Engineer: The target is a cupin type-2 domain-containing protein.

Target sequence: MNNMPFYKVNELPATEMLEGVFRRAVYLDKVMLTFFDFEPGREIPEHSHPHEQISYVLEGEMIFTLDGETRTLHAGEGATIPANAPHSATFPGTARVVDAWHPLRQDYK

Starting minibinder: EINLKLDTGMTDADDARDAIVSFFKEYFRRGGKIKDMSAETKKSLKEAFENLIKLIKEQGKSESDYGTVFLRYKSVFN

This is the structural model for those sequences.
Amino acid sequence: MNNMPFYKVNELPATEMLEGVFRRAVYLDKVMLTFFDFEPGREIPEHSHPHEQISYVLEGEMIFTLDGETRTLHAGEGATIPANAPHSATFPGTARVVDAWHPLRQDYK
Amino acid sequence: EINLKLDTGMTDADDARDAIVSFFKEYFRRGGKIKDMSAETKKSLKEAFENLIKLIKEQGKSESDYGTVFLRYKSVFN
């Protein structure tokens, strides 16, 4: 359970999910946001999950592949990721991304 | 060269997942890089991941609760 009604992202505890990829999370019972920081040159390998995901770029570039189609997304742009859709990402520079999830990624808590 | 012991014989899926997570946390804390990971360590990781996959199936767990660990597997072995 999230005990933080008001938060600042930079004060949330960070998990190094992959080398140079840092994740912070806030959540309620049915909705979750995760805030990702990427060091340059990082990659999220192709994967899928039953969770619906909405990704939004806060800073930098995200080269995003969804169902085999690739786009370069900049700050203010994002992707809607249906359940079980294969996707991957690469980050040529420093990037910050927020993802919304339903249901919660239990492994991201 | 970072040499960490990884338990590959856990009998509970969540314990097996936690052992792998703890390994990566400590590996990165010590300045470990995936590209520099020793063959011996990769062998232990592969064994630990194979055990986890078996336990998930045997214990009726949802694979979607283990997504972070599978991403870590792909980052090492792809």

Analyst: All structures and binding effects discussed here are predictions rather than measurements.

Engineer: So if I introduce R72L into the binder, does predicted binding go down?

Analyst: No, it goes up sharply, making this the current lead. In helix 3, Arg72 hydrogen-bonds to the backbone of target Glu16 and Met17 and rests against Met17 and Leu18. Leucine keeps only the Leu18 contact, and binder Thr68 loses its hydrogen bond to target Arg23. This greasy patch probably prefers an uncharged partner.

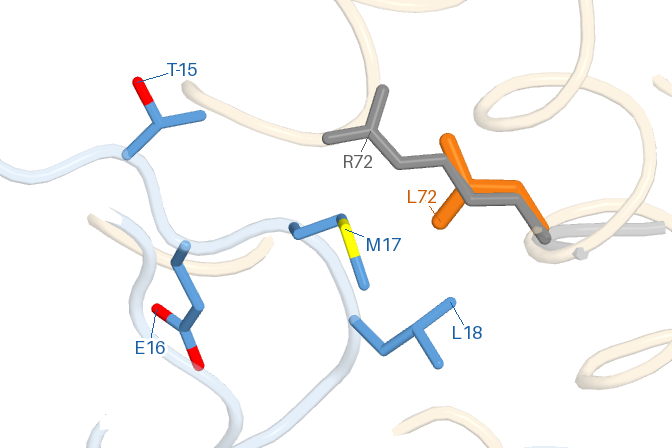
R72L beside target Thr15 to Leu18, with the old side chain gray, the new one orange and target residues blue. In every panel, a dashed line is a polar contact in that particular model; the text follows the consensus of the predictions, so the two can differ.

Engineer: True or false: the F28Y, S64D variant would outperform the current lead.

Analyst: False, it is predicted to underperform. In helix 1, Tyr28 keeps phenylalanine's contacts with target Glu16, Leu18 and Glu19, adding a hydrogen bond to Glu19's backbone. In helix 3, Asp64 still meets target Pro50. Added polarity at either position could be responsible.

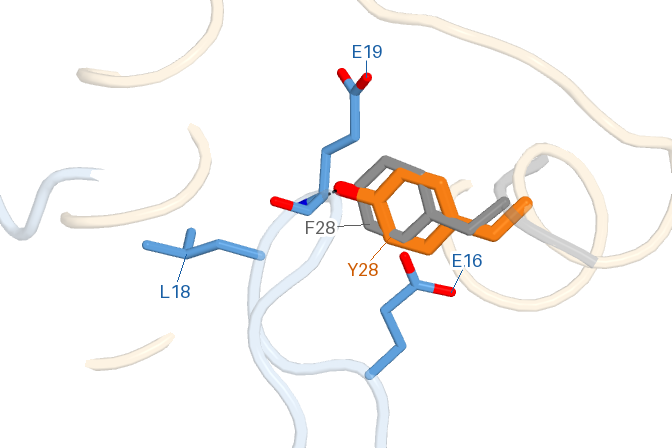
F28Y beside target Glu16, Leu18 and Glu19.

Engineer: Do K33M, L71P and S75R reduce predicted affinity?

Analyst: Yes, greatly, and no reliable bound arrangement emerges. In the current lead, loop residue Lys33 meets target Glu19, Leu71 meets target His47, and Ser75 grazes target Leu18. Proline may disrupt helix 3, though this trial doesn't isolate it.

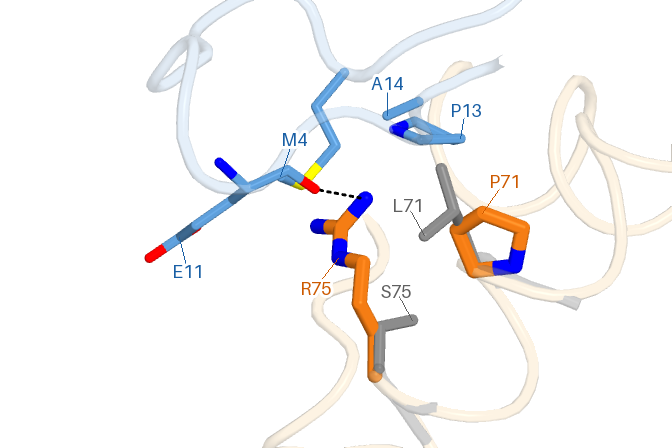
L71P and S75R, with the old binder overlaid on the new pose, near target Met4, Glu11, Pro13 and Ala14.

Engineer: If I introduce K25Q, F28W and L72M, does binding go down?

Analyst: No, predicted binding goes up, and all three join the current lead. Trp28 and Met72 keep their predecessors' contacts, and both add target Met17. Gln25 only brushes target Thr15 and Glu16. Binder Thr68 regains its bond to target Arg23, while Lys33 eases off target Glu19. The broader ring and flexible methionine plausibly cover the hydrophobic patch better.

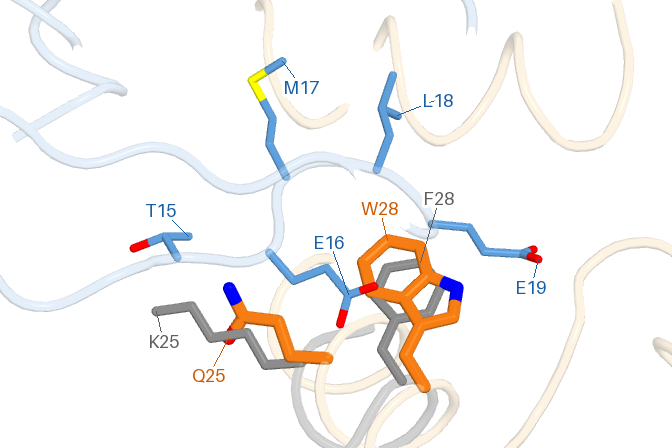
F28W and K25Q beside target Thr15 to Glu19.

Engineer: True or false: W28F, Y66W and M72A together would outperform the current lead.

Analyst: False, predicted binding is far weaker, with no dependable placement. Both side chains covering target Met17 shrink, while Tyr66, which grazes target Asp107, grows. Lost hydrophobic coverage is one possible cause.

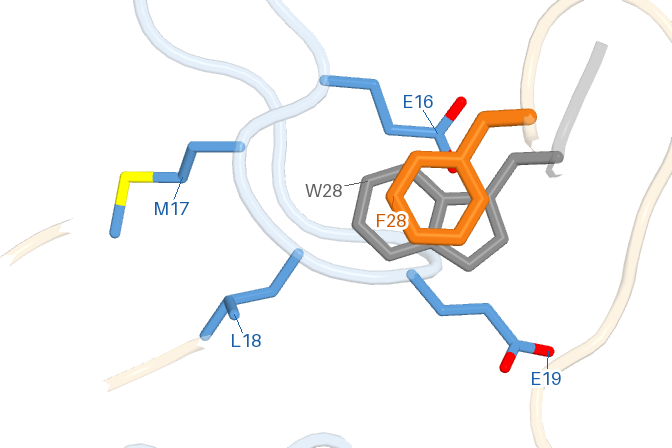
W28F beside target Glu16 to Glu19.

Engineer: Do Q25S, I34V and S75A reduce affinity?

Analyst: Yes, computed affinity falls steeply. Binder positions 25 and 75 remain marginal contacts. In the loop, Ile34 lies against target Glu19 and hydrogen-bonds to it through its own backbone, whereas valine hardly reaches it. Trp28 also loses target Met17. New contacts, including a salt bridge from binder Lys33 to Glu19, apparently don't compensate.

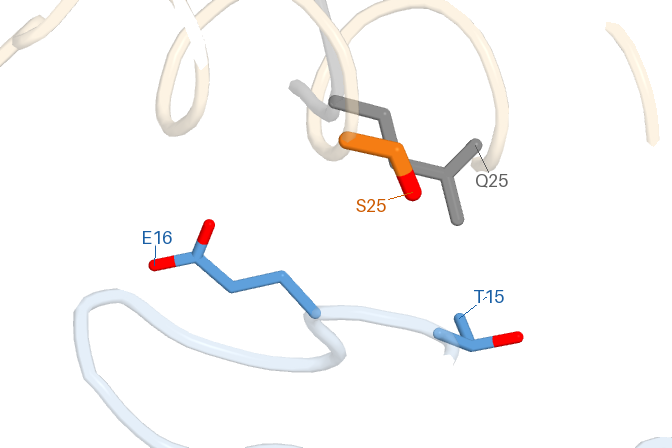
Q25S beside target Thr15 and Glu16.

Engineer: If I introduce L6I, W28Y and M72I, does binding go down?

Analyst: Yes, it is predicted to drop. Loop position 6 has no stable target contact either way. Tyr28 gains a bond to target Glu19's backbone, but both it and Ile72 lose target Met17, again suggesting that covering this methionine matters.

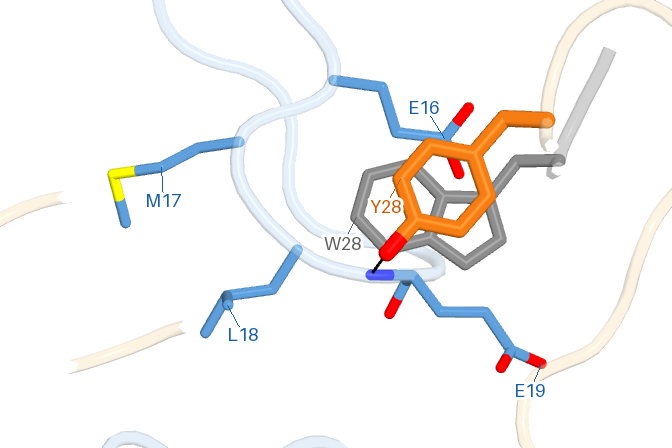
W28Y beside target Glu16 to Glu19.

Engineer: True or false: L71V would outperform the current lead.

Analyst: False, it is expected to underperform badly. Leu71 sits against target Ile44, Pro45 and His47; the shorter valine trades Ile44 for Met17 and Leu18. Binder Ile34 also loses its hold on target Glu19, which pairs with binder Lys33 instead. Leucine's reach may keep the whole binder seated.

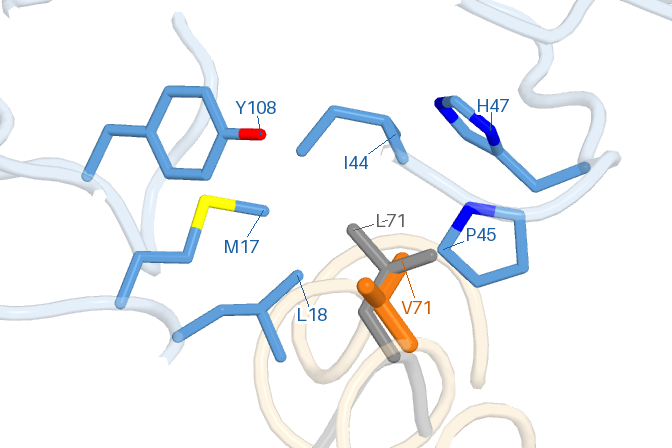
L71V among target Met17, Leu18, Ile44, Pro45 and His47.

Engineer: Do W28M, S64Y and M72F reduce predicted affinity?

Analyst: Yes, severely, leaving no trustworthy pose. The large ring over target Glu16 to Glu19 disappears, while rings replace the side chains facing target Pro50, Met17 and Leu18. A shape mismatch is plausible, but no single mutation can be blamed.

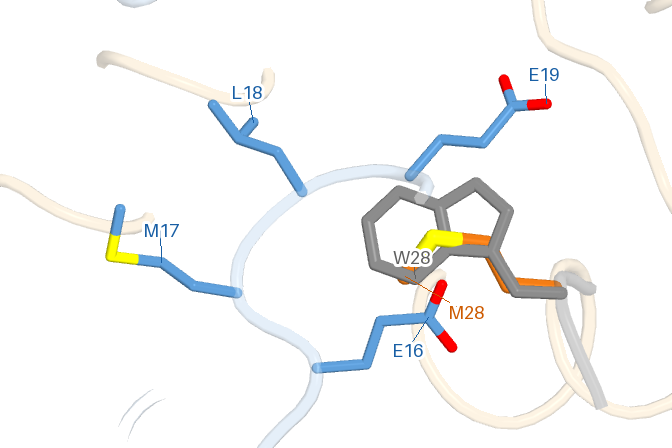
W28M beside target Glu16 to Glu19.

Engineer: If I introduce W28Y, G67S and M72R, does binding go down?

Analyst: Yes, predicted binding drops sharply, and the binder's placement becomes uncertain. Arginine restores charge at the position facing target Met17 and Leu18, and tyrosine offers less surface than tryptophan. Serine might also crowd the spot where Gly67's backbone bonds to target Asp107.

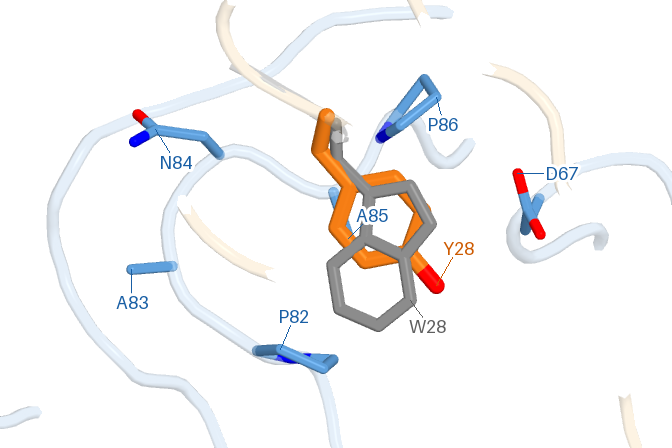
W28Y, with the old binder overlaid on the new pose, near target Asp67 and Pro82 to Pro86.

Engineer: True or false: Q25V with I34R would outperform the current lead.

Analyst: False, it falls far behind in the predictions. Val25 stays peripheral. Despite its complementary charge, Arg34 only skims target Glu19, losing isoleucine's packing and backbone hydrogen bond. Binder Lys33 gains a salt bridge there, seemingly a poor substitute.

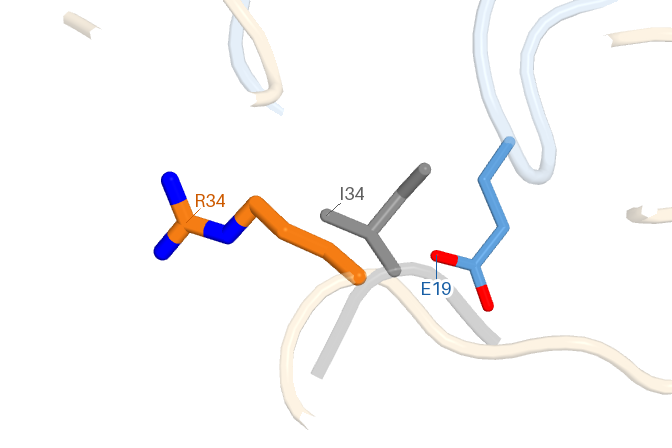
I34R beside target Glu19.

Engineer: Do W28Y and V69P reduce affinity?

Analyst: Yes, modelled affinity is much lower. Tyr28 again exchanges target Met17 for a bond to Glu19's backbone. Binder position 69 makes no lasting target contact, but proline lacks the amide hydrogen a helix relies on and could distort helix 3.

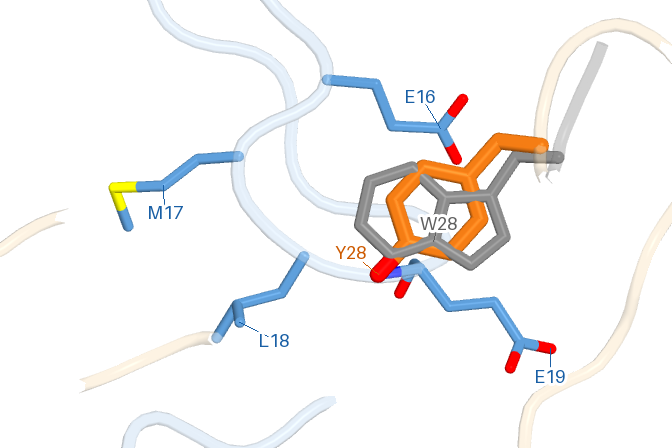
W28Y beside target Glu16 to Glu19.

Engineer: If I introduce Y66H and S75Y, does binding go down?

Analyst: Yes, the predicted drop is large. His66 still grazes target Asp107. Unlike serine, Tyr75 presses against target Leu18, Glu19 and Pro45 and bonds to Glu43's backbone. However, Thr68 loses target Arg23 and Met72 loses target Met17, so the added bulk may unseat helix 3.

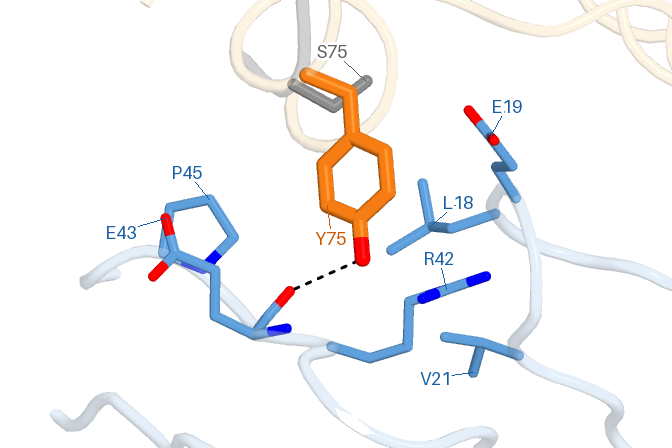
S75Y among target Leu18, Glu19, Glu43 and Pro45.

Engineer: True or false: I34S would outperform the current lead.

Analyst: False, the predictions roughly tie, so Ile34 stays. Serine keeps the backbone bond to target Glu19 and replaces packing with a side-chain hydrogen bond. Binder Gln25 also gains a bond to target Glu16's backbone. Set beside the valine and arginine variants, this suggests that position 34's backbone bond matters more than its hydrophobicity.

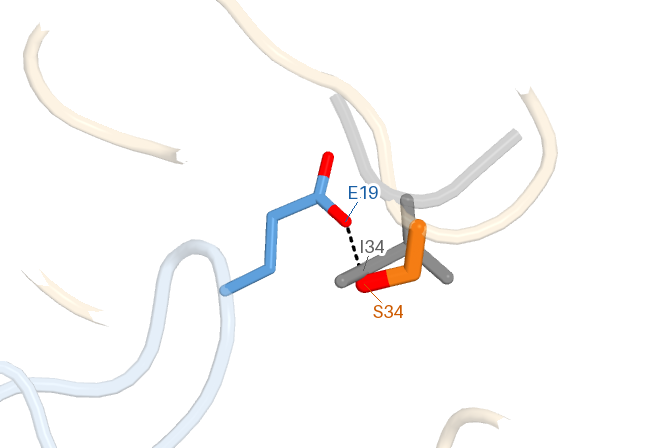
I34S beside target Glu19.

Engineer: Do K33H, S64T and M72F reduce predicted affinity?

Analyst: Yes, greatly, with no convincing complex to inspect. Beforehand, Lys33 brushes target Glu19, Ser64 meets target Pro50, and Met72 covers target Met17 and Leu18. Rigid phenylalanine may fit that patch poorly, but both trials containing it also change other positions.

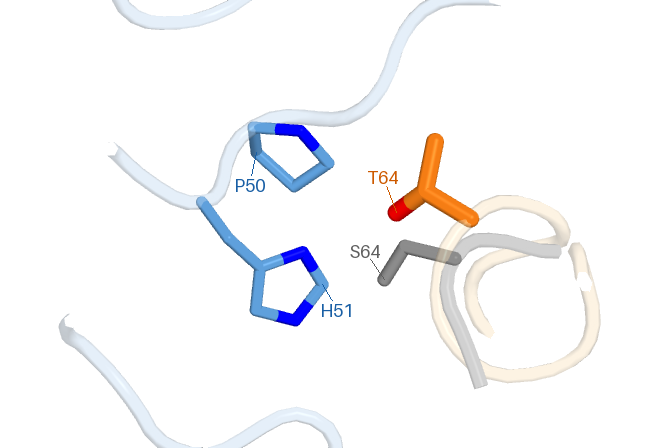
S64T beside target Pro50 and His51.

Engineer: If I introduce E50D and S62D, does binding go down?

Analyst: No, predicted binding goes up, and both join the current lead. Binder position 50 is in helix 2 and position 62 is in a loop. Neither holds a target contact before or after, so contacts don't explain the gain.

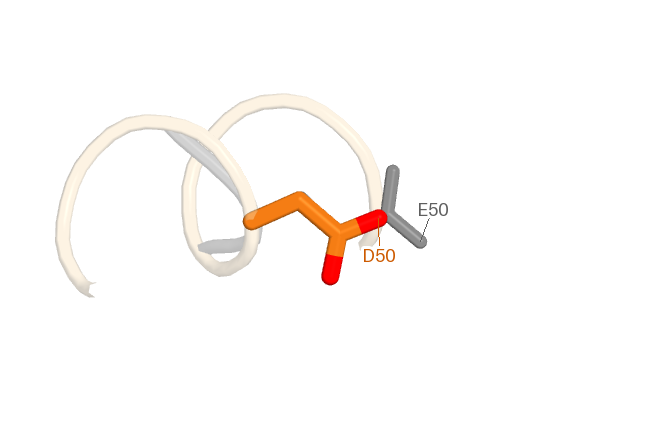
E50D, with no target residue close enough to draw.

Engineer: True or false: L71Y would outperform the current lead.

Analyst: False, it is predicted to bind far more weakly. Tyrosine hydrogen-bonds to target His47 and Arg105 and reaches Met17, Leu18 and Tyr108, but abandons Ile44 and Pro45. Valine also loses target Ile44, so leucine's fit there may outweigh extra polar bonds.

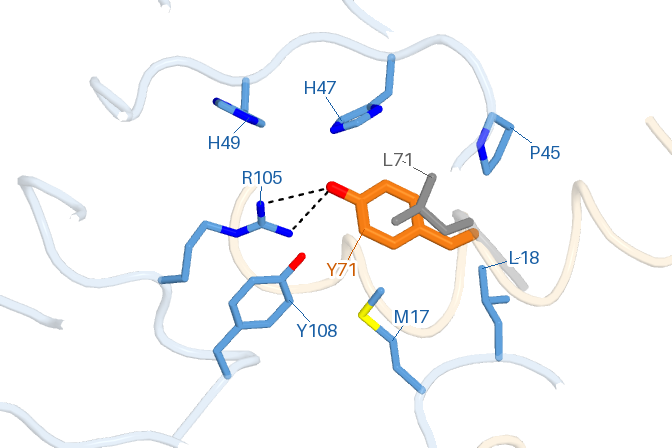
L71Y among target Met17, Leu18, Pro45, His47, Arg105 and Tyr108.

Engineer: Do W28R and S64W reduce affinity?

Analyst: Yes, computed affinity falls a long way. Arg28 forms a salt bridge with target Glu16 and bonds to its backbone, but gives up Met17, Leu18 and Glu19. Trp64 spreads from target Pro50 onto Ser48 and His49, while Leu71 loses target Ile44 and Asp65 loses target Gln106. Either mutation could be disturbing the fit.

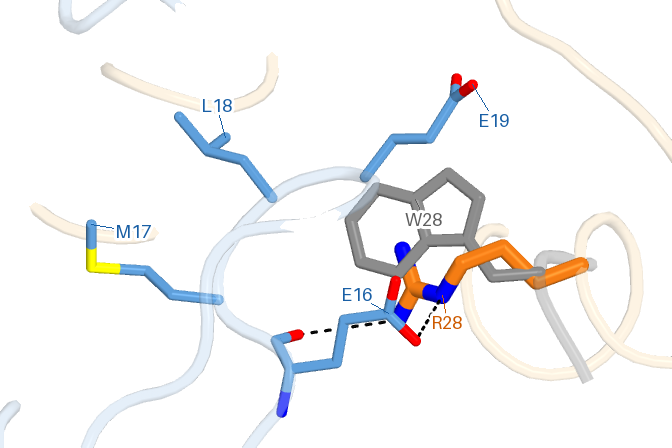
W28R beside target Glu16 to Glu19.

Engineer: If I introduce K33R, does binding go down?

Analyst: No, predicted binding holds about steady, so Lys33 stays. Arginine keeps the charge and lies more fully against target Glu19, while binder Leu71 and Met72 pick up target Leu18, with no clear benefit.

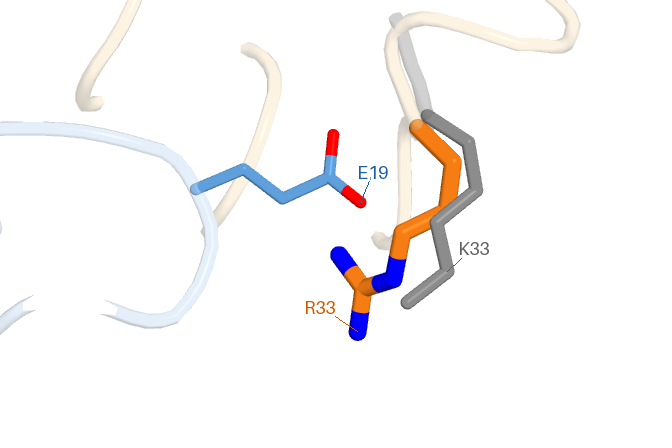
K33R beside target Glu19.

Engineer: Which design ranks highest overall?

Analyst: The one carrying K25Q, F28W, E50D, S62D and R72M relative to the start. It is predicted to bind far better than the starting design, with a confidently modelled interface.

Final sequence: EINLKLDTGMTDADDARDAIVSFFQEYWRRGGKIKDMSAETKKSLKEAFDNLIKLIKEQGKDESDYGTVFLMYKSVFN

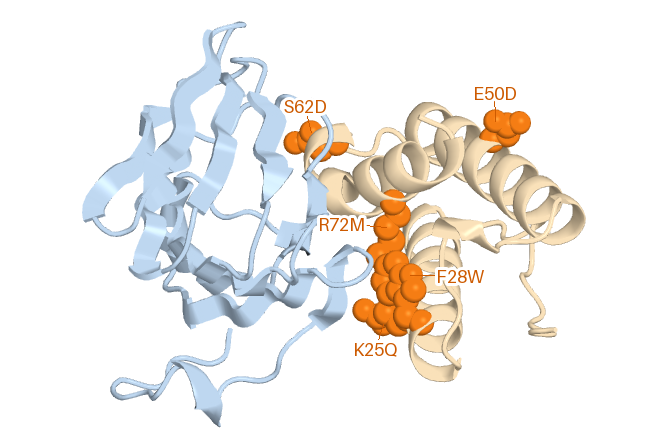
The final complex, with the target pale blue, the binder pale orange and side chains that differ from the start as orange spheres.

Engineer: What does this target want from a binder?

Analyst: The predictions favor hydrophobic cover over target Met17 and Leu18, from a broad tryptophan at binder position 28 and a flexible methionine at 72. They favor leucine at 71, against target Ile44, Pro45 and His47, and a residue at 34 that preserves the backbone bond to target Glu19, as isoleucine and serine do.

Helix 3 supplies the remaining contacts, though none is tested alone. Ser64 meets target Pro50, Asp65 meets target Gln106, and Gly67 and Thr68 bond to target Asp107. Thr68 also bonds to target Arg23, while Lys74 engages target Pro45 and Glu46's backbone.

The predictions disfavor valine or tyrosine at 71. Judging from combined mutations, they also argue against proline in helix 3 and bulky residues at 64 or 75. Arginine looks unsuitable at 72, and probably at 28 and 34. Extra hydrogen bonds or salt bridges are not expected to repay the loss of the central hydrophobic fit.